Side-chain swaps in a nanobody against the isomerase mll1393

The target was the uncharacterized isomerase mll1393 from Mesorhizobium japonicum: MQTRNYLLYDVFTTERLAGNPLAVVLDCKGLDTIAMQAIAREFNLSETVFVLPPDNPKHKNRIRIFTPDYEMPFAGHPTVGSAIALAELAGESGAGIFVLEENIGPVRCAVSRHDGAAFAEFDLAKLPEPLQLEADPQAIGAALGLAPHEIGFENHRVAFWSAGVPYVTIPVANLEAAGRIRLDNQAWSELAPRKSEWAFASPYVYCRETVNHESAFHVRMIVPGTPSYEDPATGSAAAAFAGAIMHFDAPTDGISQLWIEQGLEMGRPSRIRLELTVQGGKLASARIGGHAVKVADGKLFI

The starting nanobody, numbered sequentially rather than by an antibody scheme, was: ELQLVESGGGLVQAGGSLTVSCAASGFTFSRYAMGWSRQAPGKERELVAGISSGGSTYYADTVKGRFTISRDNAKNTLYLQMNSLKPEDTAMYYCARGLYGRWDYPYFDYWGQGTQVTVSG

Every structure and outcome here is a computed prediction, plausible but never checked by experiment.

Candidate 1. Two swaps went into the binder's CDR3 loop: aspartate in place of Leu99, which lay against target Asn185 and Gly225, and tyrosine in place of Trp103, which rested on target Met72. Predicted binding after these swaps was much stronger, and this became the template, the design to build on. The pose shifted: Asp99 hydrogen-bonded to the backbone and side chain of target Thr226, Tyr103 only grazed the target, and binder Gly101 gained a backbone hydrogen bond with target Phe200. A polar residue plausibly suited the Thr226 loop better than leucine, but neither swap was tested alone.

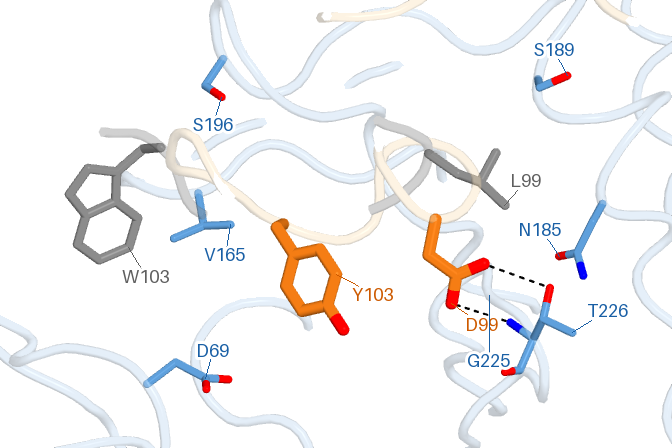
Aspartate in place of Leu99 and tyrosine in place of Trp103, with old side chains gray, new ones orange, and target residues, including Asp69, Gly225 and Thr226, blue. Here and below, any dashes link polar atoms that lie close in one sampled model; the description keeps to bonds found in a majority of the models.

Candidate 2. Isoleucine went in place of CDR3's Gly101, whose backbone paired with that of target Phe200. Honestly, the mutant looked like a big step backward in the model, and it was dropped. No reliable binding pose emerged. The close backbone approach probably left no room for a branched side chain.

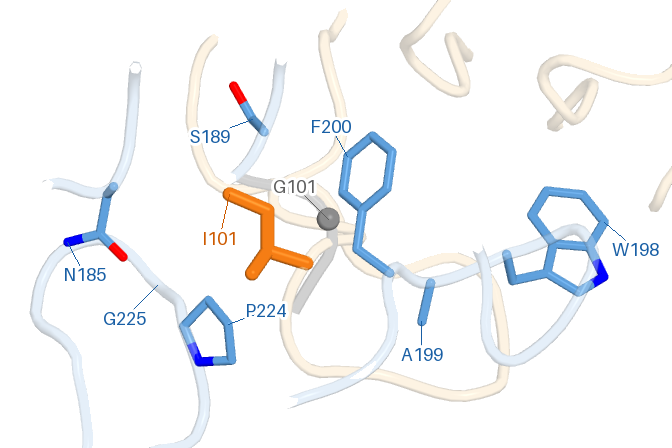
Isoleucine in place of Gly101, with target residues including Trp198, Ala199 and Phe200.

Candidate 3. CDR3 took glutamine in place of Gly98 and lysine in place of Tyr107, where neither old residue had a consistent target contact. Versus the template, this variant was predicted to be an equally good binder, so it was not kept. Lys107 formed a salt bridge with target Asp69, and Gln98 brushed target Trp198. The bridge may have only repaid the cost of pulling water away from both charges.

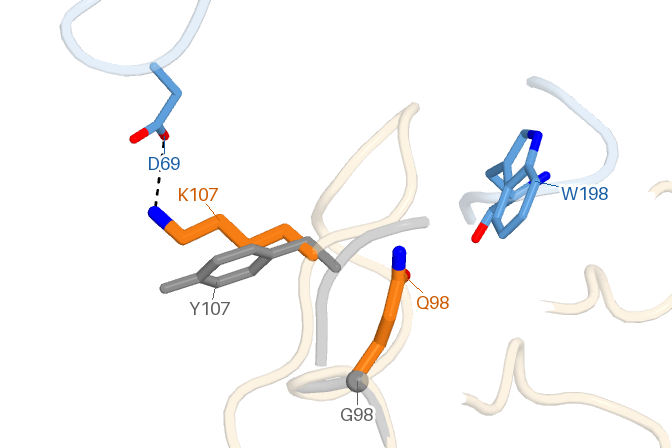
Lysine in place of Tyr107 and glutamine in place of Gly98, with target Asp69 and Trp198.

Candidate 4. This one had aspartate in place of Gly98, lysine in place of Tyr107 and tyrosine in place of Phe108. Of the old CDR3 residues, only Phe108 reached the target, skimming Trp198. Computed binding after the swaps was about the same, and the template stood. Lys107 again paired with target Asp69, while Asp98 and Tyr108 met target Trp198 perhaps too lightly to matter.

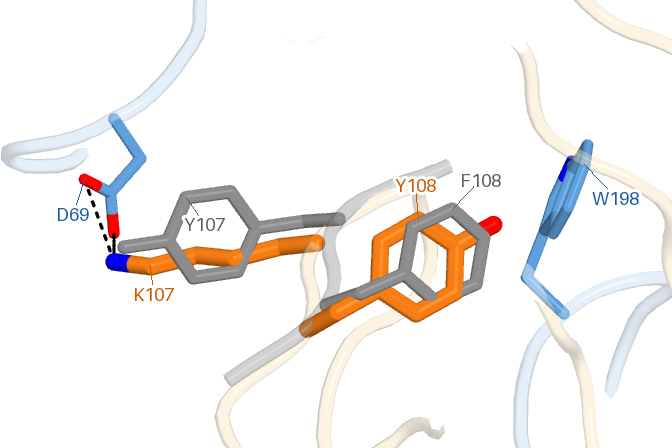
Lysine in place of Tyr107 and tyrosine in place of Phe108, with target Asp69 and Trp198.

Candidate 5. Isoleucine went in place of both Arg31 in CDR1 and Tyr103 in CDR3. Arg31 had hydrogen-bonded to the backbones of target Ser189 and Ala192 and leaned on Glu190 and Phe200, while Tyr103 had only brushed target Asp69, Trp198 and Ala199. Frankly, the modelled mutant looked like a major setback, and it was discarded. It had no dependable pose. Losing arginine's hydrogen bonds was the likelier cause, although the swaps were not separated.

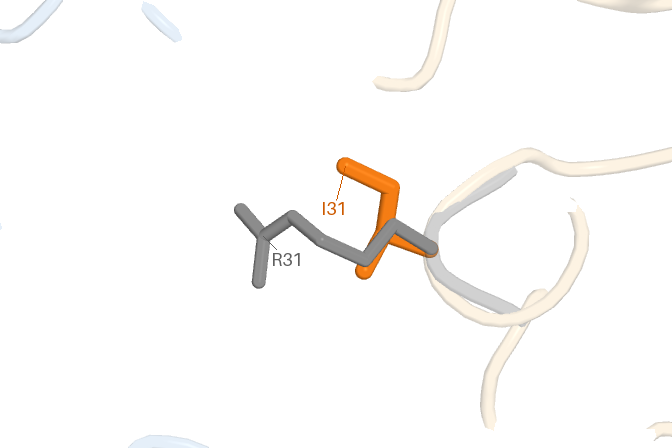
Isoleucine in place of Arg31, with the old binder laid onto the new pose and no target residue near enough to draw.

Candidate 6. Serine went in place of both Gly98 and Tyr107, CDR3 residues without a lasting hold on the target. Versus the template, the variant was predicted to be a slightly stronger binder, and it became the new template. Neither serine engaged the target consistently, so the contacts did not explain the gain.

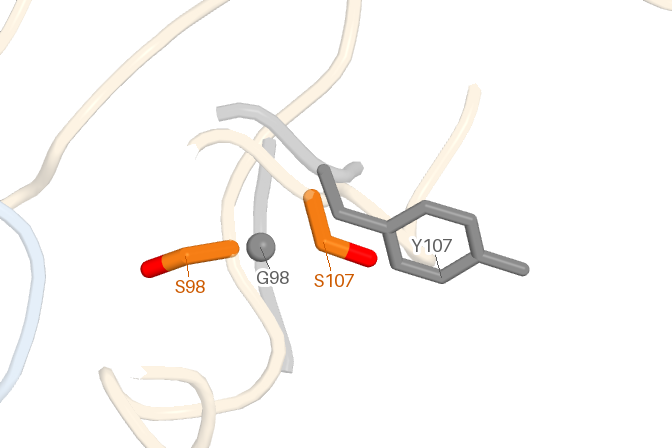
Serine in place of Tyr107 and Gly98, with no target residue near enough to draw.

Candidate 7. CDR2 took glutamate in place of Ser52, which sat against target Glu197 and Trp198, and valine in place of Tyr58, which grazed that tryptophan. Predicted binding after the pair was far weaker, and the template stayed. Val58 settled against target Trp198, but Glu52 put a negative charge beside target Glu197. Repulsion was a likely cause, though losing the aromatic ring may also have mattered.

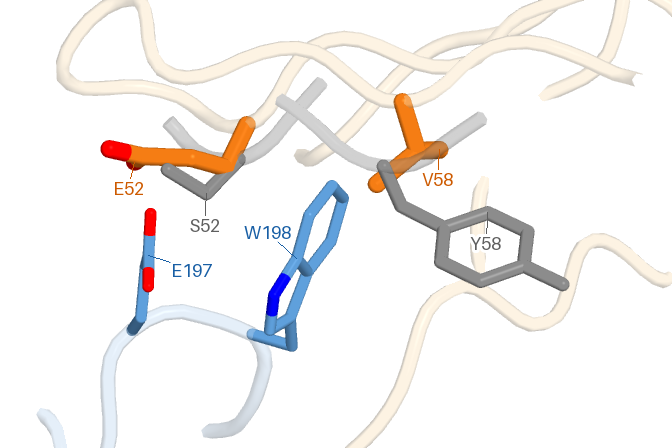
Glutamate in place of Ser52 and valine in place of Tyr58, with target Glu197 and Trp198.

Candidate 8. The swaps were tryptophan in place of Tyr58, at the edge of target Trp198, plus aspartate in place of Ser98 and lysine in place of Ser107, where neither serine had a regular partner. Honestly, the mutant looked like a wash in the prediction, and it was set aside. The salt bridge from Lys107 to target Asp69 returned. Trp58 and Asp98 only skimmed target Trp198, so the larger ring apparently added little packing.

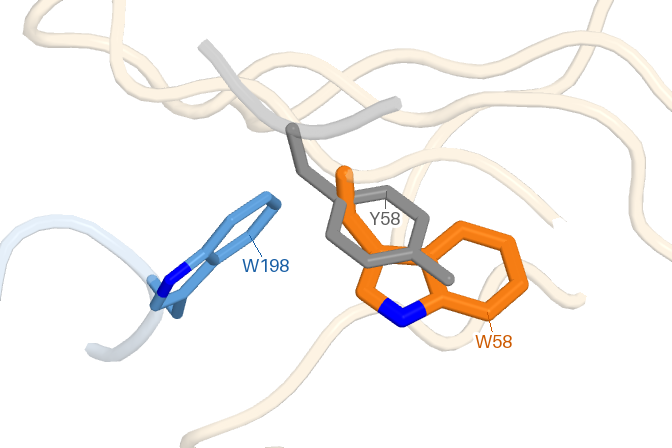
Tryptophan in place of Tyr58, with target Trp198.

Candidate 9. Aspartate in place of Ser98 and lysine in place of Ser107 now came with asparagine in place of Asp99, the only one of the three old residues to engage the target, at Gly225 and Thr226. Versus the template, this variant was computed to bind slightly more strongly, and it took over as template. Asn99 kept the hydrogen bond to the backbone of target Thr226 but lost the one to its side chain, while Lys107 paired with target Asp69. A neutral residue at 99 may have avoided adjacent negative charges once Asp98 arrived, but no swap earned the credit alone.

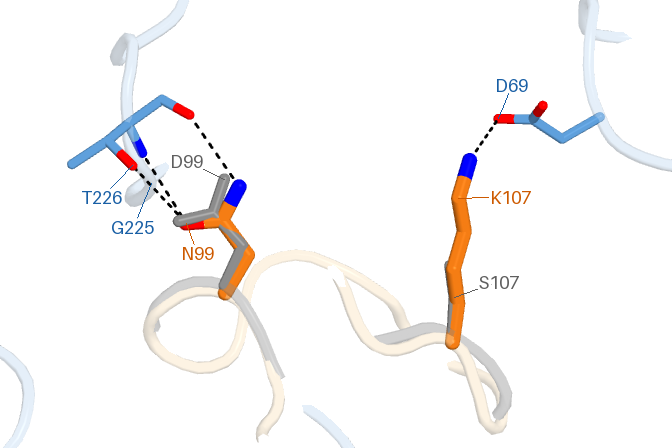
Asparagine in place of Asp99 and lysine in place of Ser107, with target Asp69, Gly225 and Thr226.

Candidate 10. Lysine went in place of CDR1's Thr28, which hydrogen-bonded to target Glu190. CDR3 took aspartate in place of Asn99, which held the backbone of target Thr226, and glutamine in place of Asp109, which had no stable target partner. Modelled binding afterward was about the same, so nothing was carried forward. Lys28 touched target Glu190 without a hydrogen bond or salt bridge, Asp99 regained the side-chain bond to target Thr226, and Gln109 brushed that threonine. Small gains and losses may have cancelled.

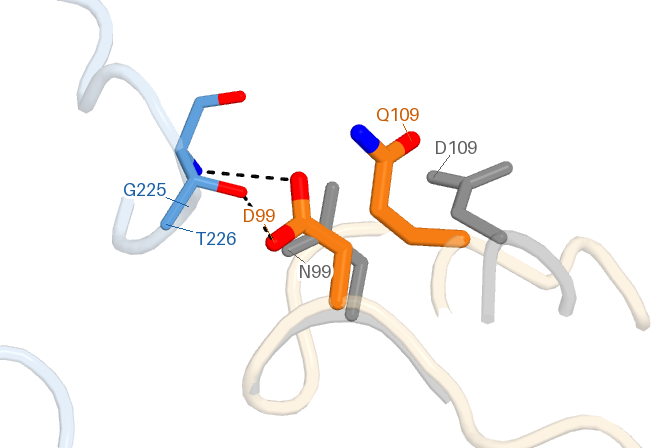
Aspartate in place of Asn99 and glutamine in place of Asp109, with target Gly225 and Thr226.

Candidate 11. Aspartate in place of Asn99, beside target Gly225 and Thr226, was paired with histidine in place of Tyr103, which lightly met target Trp198 and Ala199. In truth, the mutant looked like a draw in the model, and the template held. Asp99 again bonded to both backbone and side chain of target Thr226. His103 stayed at the fringe, where either ring seemed acceptable.

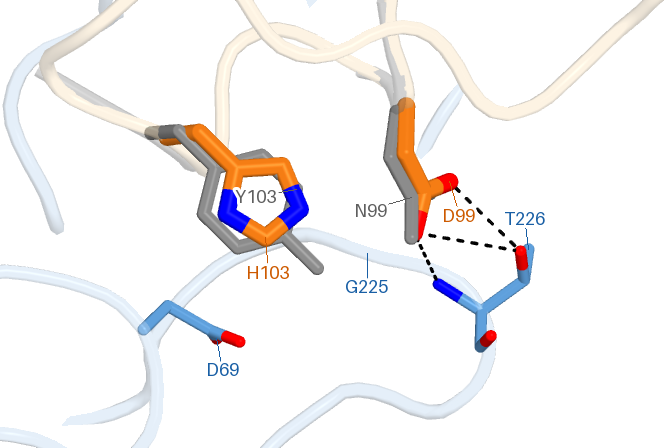
Aspartate in place of Asn99 and histidine in place of Tyr103, with target Asp69, Gly225 and Thr226.

Candidate 12. Lysine went in place of Thr28 and aspartate in place of Asn99, the partners of target Glu190 and Thr226 respectively, with glycine in place of the unengaged Asp109. Versus the template, this variant was predicted to be a much weaker binder, and it was dropped. Asp99 bonded only to the side chain of target Thr226, and binder Tyr100 lost its packing against target Asn185 and Gln186. Only glycine rather than glutamine at 109 distinguished this from candidate 10, so its flexibility may have unsettled CDR3.

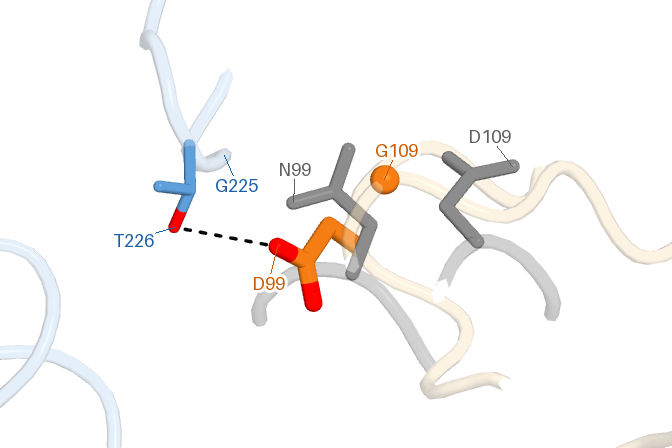
Aspartate in place of Asn99 and glycine in place of Asp109, with target Gly225 and Thr226.

Candidate 13. Phenylalanine went in place of CDR3's Tyr105, which lay against target Asp69 and Tyr70 and hydrogen-bonded to the former. Expected binding after the swap was essentially unchanged, and the template kept its tyrosine. Phe105 lost the hydrogen bond but preserved the packing, suggesting that the hydroxyl was dispensable.

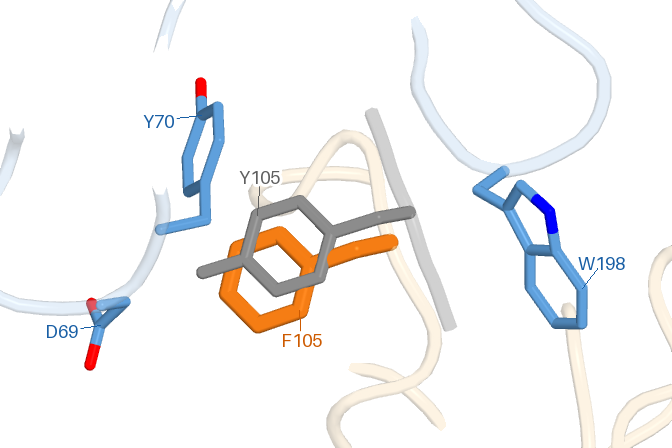
Phenylalanine in place of Tyr105, with target Asp69, Tyr70 and Trp198.

Candidate 14. Serine in place of CDR2's Gly50, which just reached target Trp198, joined lysine in place of Thr28 and aspartate in place of Asn99, facing target Glu190 and Thr226. Honestly, the mutant looked like a step backward in the prediction, and it was not kept. Ser50 pressed against target Trp198, while binder Tyr58 lost contact with that ring and binder Ser52 lost its hydrogen bond to target Glu197. Since the other swaps were tolerated in candidate 10, crowding by serine was a reasonable, unproven, explanation.

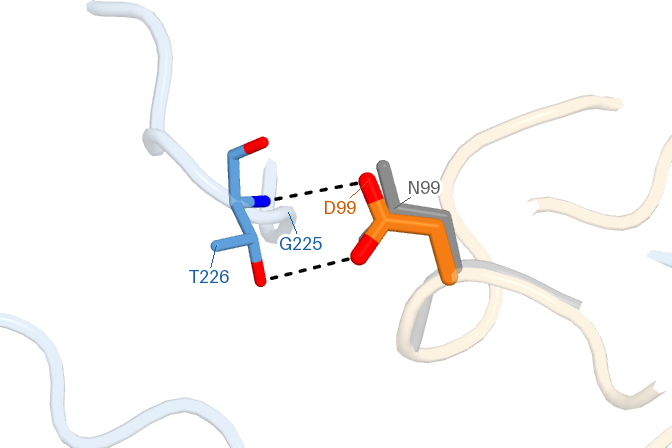
Aspartate in place of Asn99, with target Gly225 and Thr226.

The best design was candidate 9, predicted to bind far more strongly than the start. It carried aspartate in place of Gly98, asparagine in place of Leu99, tyrosine in place of Trp103 and lysine in place of Tyr107: ELQLVESGGGLVQAGGSLTVSCAASGFTFSRYAMGWSRQAPGKERELVAGISSGGSTYYADTVKGRFTISRDNAKNTLYLQMNSLKPEDTAMYYCARDNYGRYDYPKFDYWGQGTQVTVSG

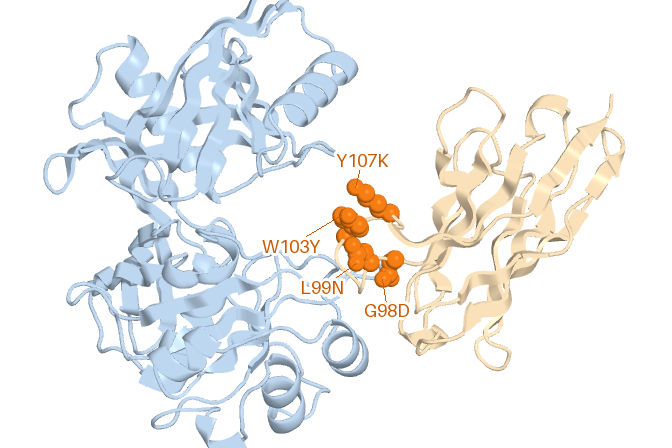
The whole final complex, with the target pale blue, the binder pale orange and side chains that differ from the start as orange spheres.

Against this target, the predictions favored designs with aspartate or asparagine at binder position 99 to hydrogen-bond with target Thr226, glycine at 101 against the backbone of target Phe200, and arginine at 31 reaching the backbones of target Ser189 and Ala192. Either tyrosine or phenylalanine at 105 served against target Asp69 and Tyr70. Binder Tyr100, along with Ala33 and Pro106 around target Trp198, supplied further packing but went untested. Lysine at 107 reliably paired with target Asp69, without a clear benefit of its own.

The predictions also favored leaving binder Gly50 and Ser52 in place beside target Trp198 and Glu197. They disfavored bulk at 101 and glycine at 109 and, less certainly because other swaps came along, an acid at 52, a side chain at 50 and the loss of Arg31.